Target, a RelE/StbE family addiction module toxin from the Parcubacteria group: MYRIVYTRKFLKDFKKCSKSGISFREKLNEVIELLGSGSTLPEKYKDHKLNGEWEGYRECHILFDLLLVYKYCDKNVELVTLDTHDALF

Starting antibody Fv (heavy chain H: and light chain L:, each numbered sequentially): VH: EVQLLESGGGLVQPGGSLRLSCAVSGIDLIISEMNWVRQAPGKGLEWIGIISFSGTTYYATWAKGRFTISRDNSKNTVYLQMNSLRAEDTAVYYCARDNGFAVEAFLFDLWGQGTLVTVSS VL: DIQMTQSPSSVSASVGDRVTITCQSSPSGSKNYPSWYQQKPGKAPKLLIYENSNLHSGVPSRFSGSGSGTDFTLTISSLQPEDFATYYCGGYDKKTYRGTFGGGTKVEIK

In silico complex, binder last:
């Protein structure tokens, strides 16, 4: 079991996702629940490690081009940002 | 699974106060938009107010000043403080999640079972 | 503040009938598309339609929403026994962020 840490950046990005609607909320809620339990994300979320400046972080796809960047740290899961692939990389 | 459970209802005398609780499980309140809605016996639904995920509150005009919505994110609980209660406040009180953003969609996709408040001499 | 006027206040219909419920919003000029709710006696309301015409997950396809401007409708294309309930429209005022429900429409099945 991991505690979810909502970073300020994540909360700002979350607020901006208003256009994504109920599908975004349902998928994000599922991912948060699974990360908190330490469970493996379903394949549809395309979860994987990041490299380069994001070394040590992971990303998954909440929507087609909307990514959640997160990191496990001790007993926490930090939700770092939500953004498009182009905006992040 | 997300669940909402209201509590704190009961019998109260006119002029009295009561605080209702809405316990939220399955998601964190810090990312949730939560509403209170009431229904008097045999009557329609009446929106009371909302607390946004940022903590900002909005109220129906009739409720402002007497009813206050608050939350405690550490307890994952939303509250409705009701003051100066009157007979017409007798109703079942529901909490409901708005799964939209920024009070745009009125998308109450999850409701609690409700808690009955009776205001009677 | 936005107001939602529903009509009719009640309707009596047979299984298989097409039922139409209307919701008129005021003041005009806002693009506040309504949501529609079903409530059975003794139960909490249940979301049917959001943002005018989007069917909520698990809601049968016989339910549909439509309309524009200030006039919106919920249609049940072929009424079923389990559709006996009261139906509400609702929405927020985008200027004040205050919500409201319509007065409700009771659908009775014979």
């Amino acid at each position: 079991m991991y505690r979810i840490v909502y970073t300020r950046k994540f909360l700002k990005d979350f607020k901006k996702c208003s256009k994504s609607g109920i599908s975004f909320r349902e998928k994000l809620n599922e991912v948060i629940e699974l990360l908190g339990s330490g469970s493996t994300l379903p394949e549809k979320y395309k979860d994987h490690k990041l490299n380069g400046e994001w070394e040590g972080y992971r990303e998954c796809h909440i929507l087609f081009d909307l990514l959640l960047v997160y990191k496990y740290c001790d007993k926490n899961v930090e939700l770092v940002t939500l953004d498009t692939h182009d905006a992040l990389f | 699974e997300v669940q909402l459970l209201e509590s704190g209802g009961g019998l109260v005398q006119p002029g009295g106060s009561l605080r209702l609780s809405c316990a939220v499980s399955g998601i964190d309140l810090i990312i949730s938009e939560m509403n209170w809605v009431r229904q008097a016996p045999g009557k329609g639904l009446e929106w009371i107010g909302i607390i946004s995920f940022s903590g900002t509150t909005y109220y129906a005009t009739w409720a402002k000043g007497r009813f206050t919505i608050s939350r405690d994110n550490s307890k994952n609980t939303v509250y409705l403080q009701m003051n100066s209660l009157r007979a017409e406040d007798t109703a079942v009180y529901y909490c409901a999640r708005d799964n939209g953003f920024a009070v745009e969609a009125f998308l109450f996709d999850l409701w609690g079972q409700g808690t009955l408040v009776t205001v009677s001499s | 503040d936005i107001q939602m006027t529903q009509s009719p206040s009640s309707v009596s219909a047979s299984v298989g009938d097409r039922v139409t419920i209307t919701c008129q919003s005021s003041p005009s000029g806002s693009k506040n598309y309504p949501s529609w709710y079903q409530q059975k006696p003794g139960k909490a309301p249940k979301l049917l339609i959001y943002e005018n015409s989007n069917l909520h997950s698990g809601v049968p396809s016989r339910f549909s929403g439509s309309g524009s401007g200030t006039d919106f409708t919920l249609t049940i294309s072929s009424l079923q026994p389990e559709d006996f309930a009261t139906y509400y429209c609702g929405g927020y005022d985008k200027k004040t962020y205050r919500g409201t429900f319509g007065g409700g429409t009771k659908v009775e099945i014979k």

All structures and binding effects described here were computed, and none were measured.

## Trial 1: H:D28L and H:F53V

The H:D28L, H:F53V mutant looked like a step backward in predicted binding, and the starting design remained the incumbent. H:D28 in CDR-H1 had hydrogen-bonded to and rested against target Y6 (unprefixed residues are the target's), while H:F53 in CDR-H2 lay against F14 and K15. Leucine cannot form that side-chain bond and valine has less reach, so either could have hurt. The mutant could not be placed reliably on the target.

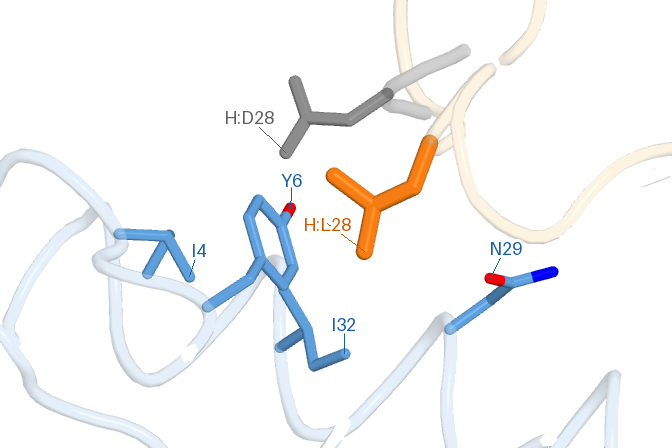
H:D28L near target I4, Y6, N29 and I32, with the old side chain gray, the new one orange and target residues blue. The close-ups each come from a single predicted structure, whose polar contacts are dashed; the text follows the consensus of the predictions, so the two can differ.

## Trial 2: L:Y50F

In terms of predicted binding, L:Y50F made the binder inferior to the incumbent. The framework residue L:Y50 had leaned on I22, in a target loop. Phenylalanine keeps the ring and drops only the hydroxyl, yet the binding mode became uncertain. The contacts did not explain why.

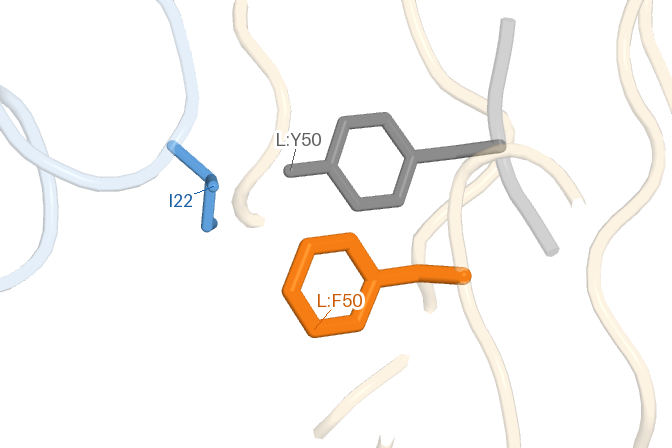
L:Y50F beside target I22.

## Trial 3: H:F101L

With H:F101L, expected affinity fell relative to the incumbent. The H:F101 ring in CDR-H3 had nestled among F14, C17, S18, F24 and R25. Leucine is also hydrophobic, but a smaller, branched side chain probably filled that space less well. No dependable pose emerged.

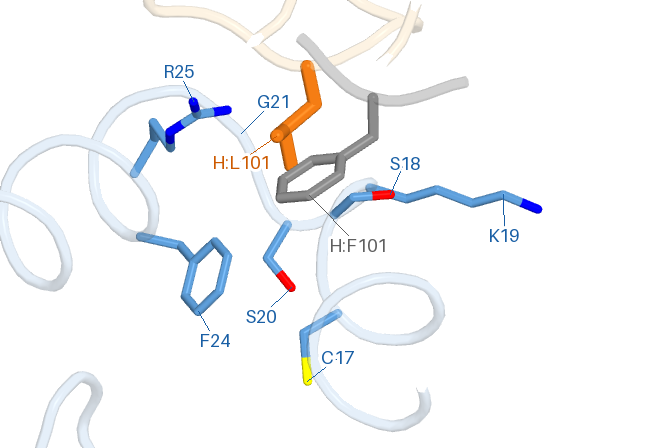
H:F101L among target C17, S18, F24 and R25.

## Trial 4: H:D28W and H:N99E

Pairing H:D28W with H:N99E looked like a setback in the modelling. Tryptophan replaced the small hydrogen-bonding partner of Y6 with a bulky ring. H:N99 in CDR-H3 had only grazed I22, R25 and E26, and a glutamate there might meet repulsion from E26 as well as attraction from R25. The mutant's placement was unclear, and the two effects could not be separated.

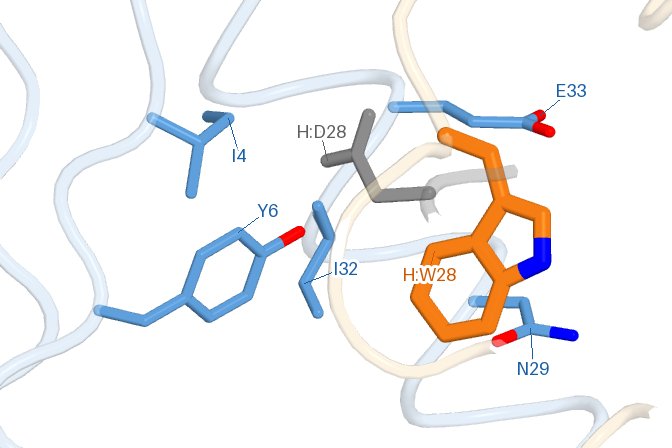
H:D28W near target Y6, N29, I32 and E33.

## Trial 5: H:D28S, H:F101S and H:L107R

Together, H:D28S, H:F101S and H:L107R left the binder predicted to be inferior to the incumbent. The serines removed the carboxylate at Y6 and the ring between F14 and R25, while arginine replaced a CDR-H3 leucine that had touched I22. Losing the ring was a plausible cause, given trial 3, but without a trustworthy pose no single mutation could be blamed.

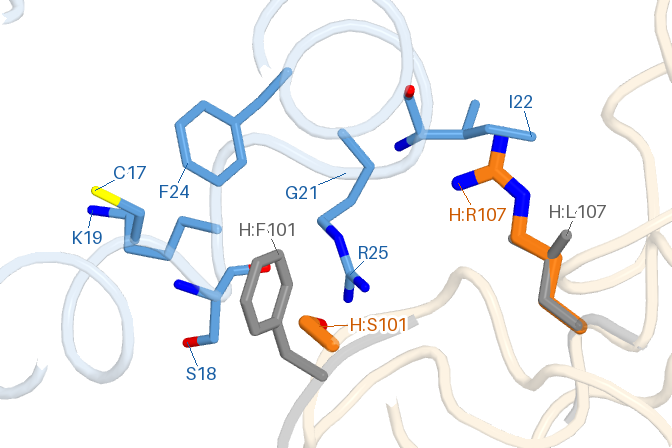
H:F101S and H:L107R, overlaid on the earlier design's pose, near target S18, I22, F24 and R25.

## Trial 6: H:I31V

H:I31V lowered the computed affinity. H:I31 in CDR-H1 had sat against Y6 and F14, with its backbone hydrogen-bonded to R25. The valine mutant had no well-defined pose. Being one carbon shorter, valine may have fallen short of this aromatic patch.

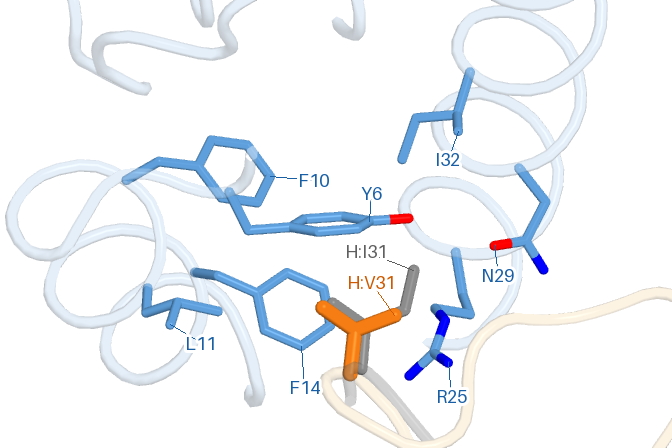
H:I31V near target Y6, F10, F14 and R25.

## Trial 7: H:F53Y

The H:F53Y mutant looked like a large improvement in predicted binding and became the incumbent. Tyrosine met F14 and K15 just as phenylalanine had, and the differences lay elsewhere. H:E33 gained a salt bridge with R25, H:N99 a hydrogen bond to N29, and H:A102 a contact with S18, while H:F101 drew away from F14, F24 and R25. The added hydroxyl seemed to favor a different seating of the loops, though it formed no evident bond to the target.

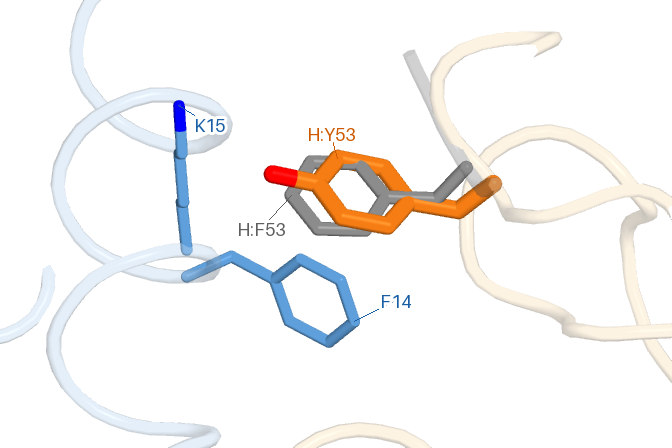
H:F53Y against target F14 and K15.

## Trial 8: H:E33D, H:N99L and H:L107R

For modelled binding, H:E33D, H:N99L and H:L107R made the binder superior to the incumbent, and all three were kept. The shorter H:D33 in CDR-H1 preserved the salt bridge with R25. H:L99 gave up the hydrogen bond to N29 and lay along R25 and E26, whose side chains offer nonpolar stems.

H:R107 traded leucine's nonpolar contact with I22 for a hydrogen bond to that residue's backbone, plus packing and a salt bridge with E26. Both neighboring target charges now had partners, which plausibly helped, although the credit belonged to the set. The same arginine had been part of the weaker mutant in trial 5, so a combination's result need not describe each member.

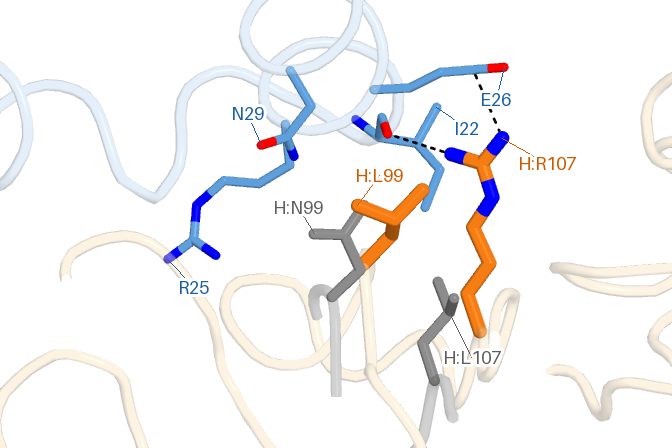
H:N99L and H:L107R near target I22, R25, E26 and N29.

## Trial 9: H:S32I

H:S32I raised the predicted affinity and was carried forward. The serine in CDR-H1 had made no lasting target contact, and isoleucine only brushed R25 and N29. However, H:V2 now met target E33 through packing and a backbone hydrogen bond, and H:I31 reached target I32. The benefit may therefore have been indirect, with the heavy chain settling closer to that helix.

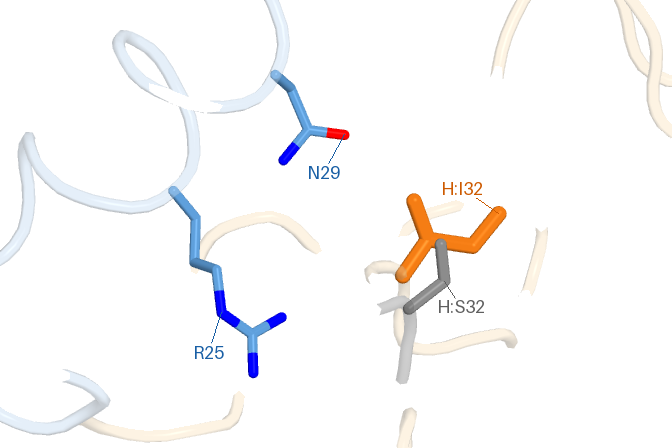
H:S32I near target R25 and N29.

## Trial 10: H:I30Y, H:I31V and H:Y53R

The mutant carrying H:I30Y, H:I31V and H:Y53R looked like a major step backward in the predictions. In the incumbent, H:I30 touched Y6 and L11, H:I31 touched Y6, F14 and target I32, and H:Y53 covered F14. Adding bulk, shortening a side chain and introducing charge all at once probably spoiled the fit to this hydrophobic surface. No reliable arrangement was found.

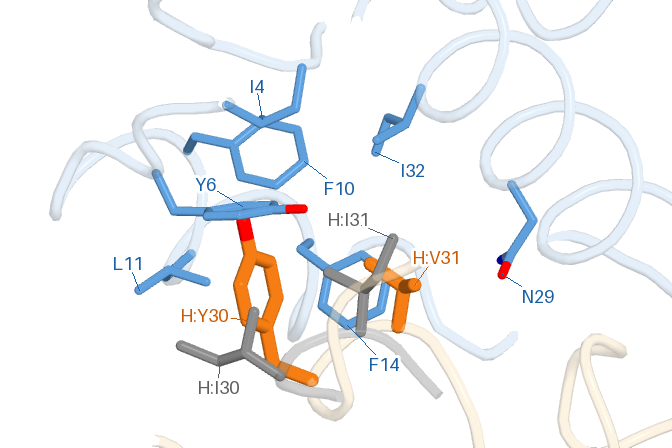
H:I31V and H:I30Y, overlaid on the earlier design's pose, near target Y6, L11, F14 and I32.

## Trial 11: H:L99V

In expected binding, H:L99V made the binder far inferior to the incumbent. Leucine had spanned R25 and E26, whereas valine reached only E26. The hydrogen bonds from H:R97 to N29 and from H:R107 to the I22 backbone also disappeared, as did the H:A102 contact with S18. Leucine's extra length apparently helped seat the whole of CDR-H3.

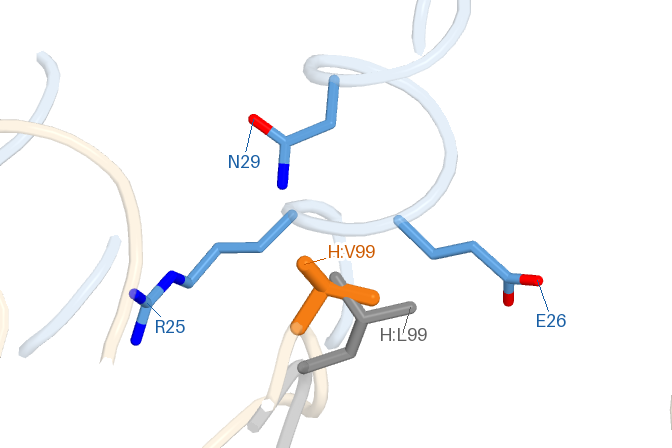
H:L99V beside target R25, E26 and N29.

## Trial 12: H:A102G

After H:A102G, modelled affinity was lower than the incumbent's. The alanine methyl in CDR-H3 had rested on S18, and glycine kept no consistent contact. H:Y53 picked up S18 instead, but the H:R97 bond to N29, the H:R107 bond to I22 and the L:Y50 contact with I22 were lost. Glycine's flexibility may have loosened the loop.

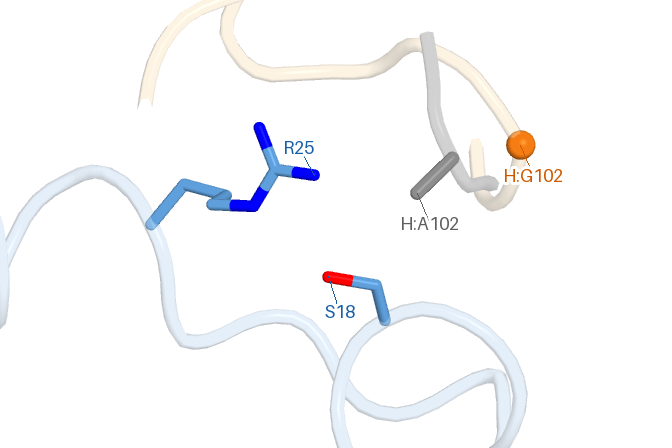
H:A102G near target S18 and R25.

## Trial 13: H:I32M and H:D33S

Combining H:I32M with H:D33S looked like a severe loss in predicted binding. Methionine replaced a residue in only glancing contact with R25 and N29, while serine removed the charge paired with R25. The missing salt bridge was the likelier cause, but it was not tested alone and the mutant's pose was unresolved.

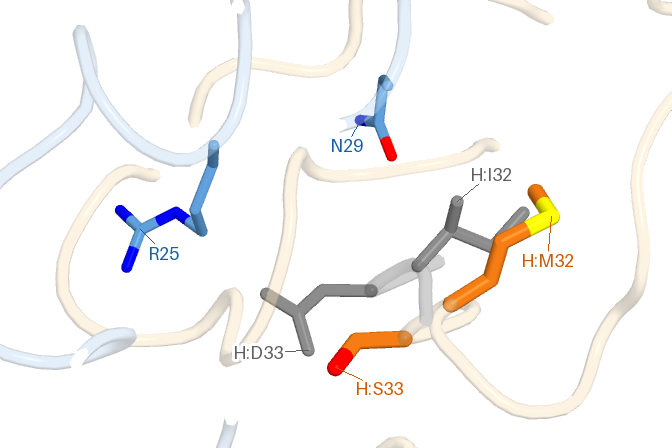
H:I32M and H:D33S near target R25 and N29.

## Trial 14: H:G26F, H:D28F and H:I31D

By prediction, H:G26F, H:D28F and H:I31D left the binder far inferior to the incumbent. One phenylalanine replaced a CDR-H1 glycine that had skimmed target E33, and the other removed the hydrogen-bonding partner of Y6. Aspartate put a charge where isoleucine had met Y6, F14 and target I32, and burying it would probably be costly. The complex could not be modelled with certainty.

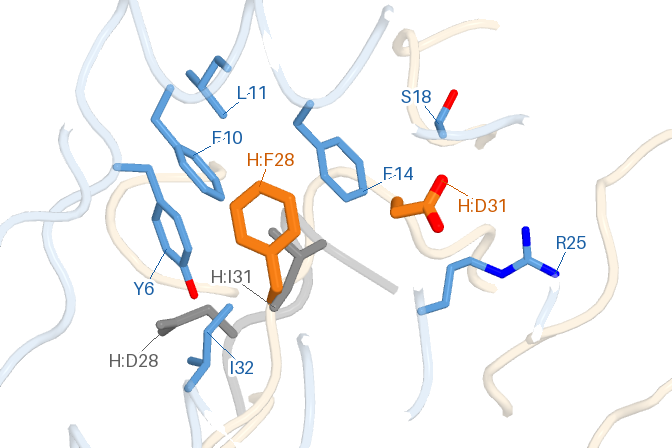
H:I31D and H:D28F near target Y6, F10, F14 and I32.

## Trial 15: H:I27Y and H:Y53D

H:I27Y together with H:Y53D sharply lowered the computed affinity. H:I27 in CDR-H1 had fitted against target N29, I32 and E33, where tyrosine may have been too large. Aspartate took away the ring covering F14. No convincing pose remained, so either mutation could have been responsible.

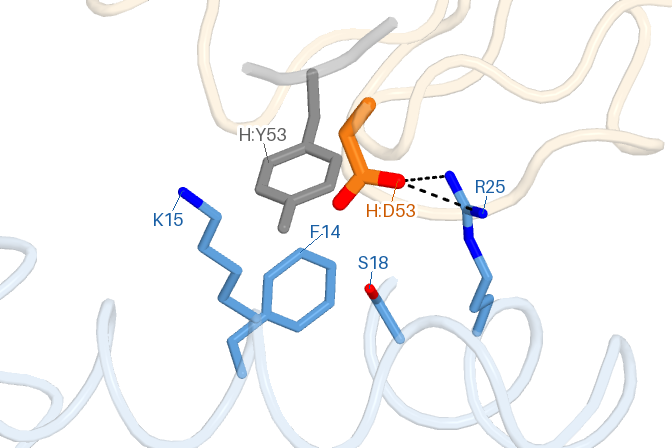
H:Y53D near target F14, K15, S18 and R25.

## Trial 16: H:V103R

The H:V103R mutant looked like a step back in modelled binding. Valine in CDR-H3 had tucked against the target loop at K19, G21 and I22. Arginine instead hydrogen-bonded to the G21 backbone and touched S23, and H:Y53 gained S18. Meanwhile H:I30 lost L11, L:Y50 lost I22, and H:R107 lost its bond to the I22 backbone. The new contacts apparently did not repay the disturbed packing.

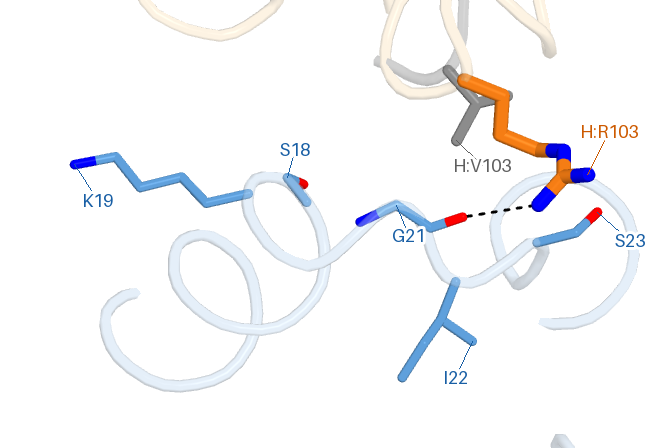
H:V103R near target K19, G21, I22 and S23.

## Trial 17: H:I31L and H:I32Q

In terms of predicted binding, H:I31L with H:I32Q made the binder superior to the incumbent, and both were kept. Leucine retained Y6 and F14, exchanged target I32 for F10, and made a backbone hydrogen bond to R25. Glutamine turned a marginal contact into a hydrogen bond with N29. The H:V2 bond to target E33 and the H:R97 bond to N29 were lost. A closer fit to the aromatic patch and a new polar partner for N29 may both have contributed.

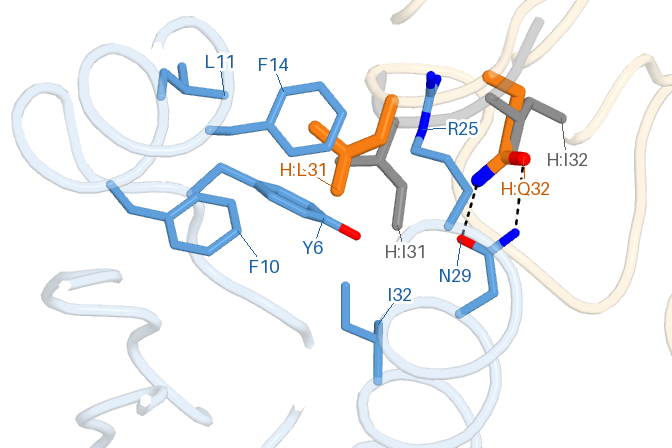
H:I31L and H:I32Q near target Y6, F10, F14, R25 and N29.

## The best design and what the target favors

The mutant from trial 17 was the best overall, with a confidently modelled interface and far better predicted binding than the start. Its net mutations were H:I31L, H:S32Q, H:E33D, H:F53Y, H:N99L and H:L107R.

Final sequence: VH: EVQLLESGGGLVQPGGSLRLSCAVSGIDLILQDMNWVRQAPGKGLEWIGIISYSGTTYYATWAKGRFTISRDNSKNTVYLQMNSLRAEDTAVYYCARDLGFAVEAFRFDLWGQGTLVTVSS VL: DIQMTQSPSSVSASVGDRVTITCQSSPSGSKNYPSWYQQKPGKAPKLLIYENSNLHSGVPSRFSGSGSGTDFTLTISSLQPEDFATYYCGGYDKKTYRGTFGGGTKVEIK

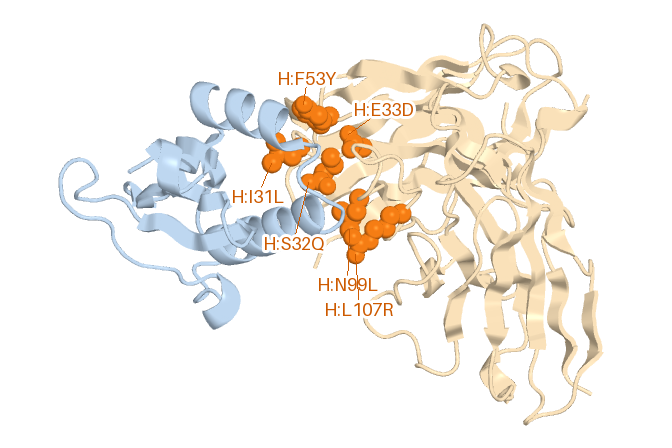
The whole final complex, with the target pale blue, the binder pale orange and side chains that differ from the start as orange spheres.

The predictions favored hydrophobic cover for Y6, F10, L11 and F14, supplied by H:I30, H:L31 and H:Y53. Tyrosine clearly beat phenylalanine at H:53. H:D28 hydrogen-bonded to Y6 at the edge of this patch, and every mutant replacing it fared worse, though always alongside other mutations.

Along the helix bearing R25, E26 and N29, the models favored matched polar partners supported by packing: an acid at H:33 for R25, arginine at H:107 for E26, and glutamine at H:32 for N29. H:L99 lay along the charged pair and H:I27 against N29. Around S18 to I22, the compact nonpolar H:A102 and H:V103 were preferred, with L:Y50 and L:E51 resting on I22.

The predictions argued against valine at H:31 or H:99, glycine at H:102, arginine at H:103, phenylalanine at L:50 and, in the starting design, leucine at H:101. On evidence from combined mutations only, they also disfavored charge at H:31 or H:53, large rings at H:26, H:27, H:28 or H:30, and removing the acid that paired with R25.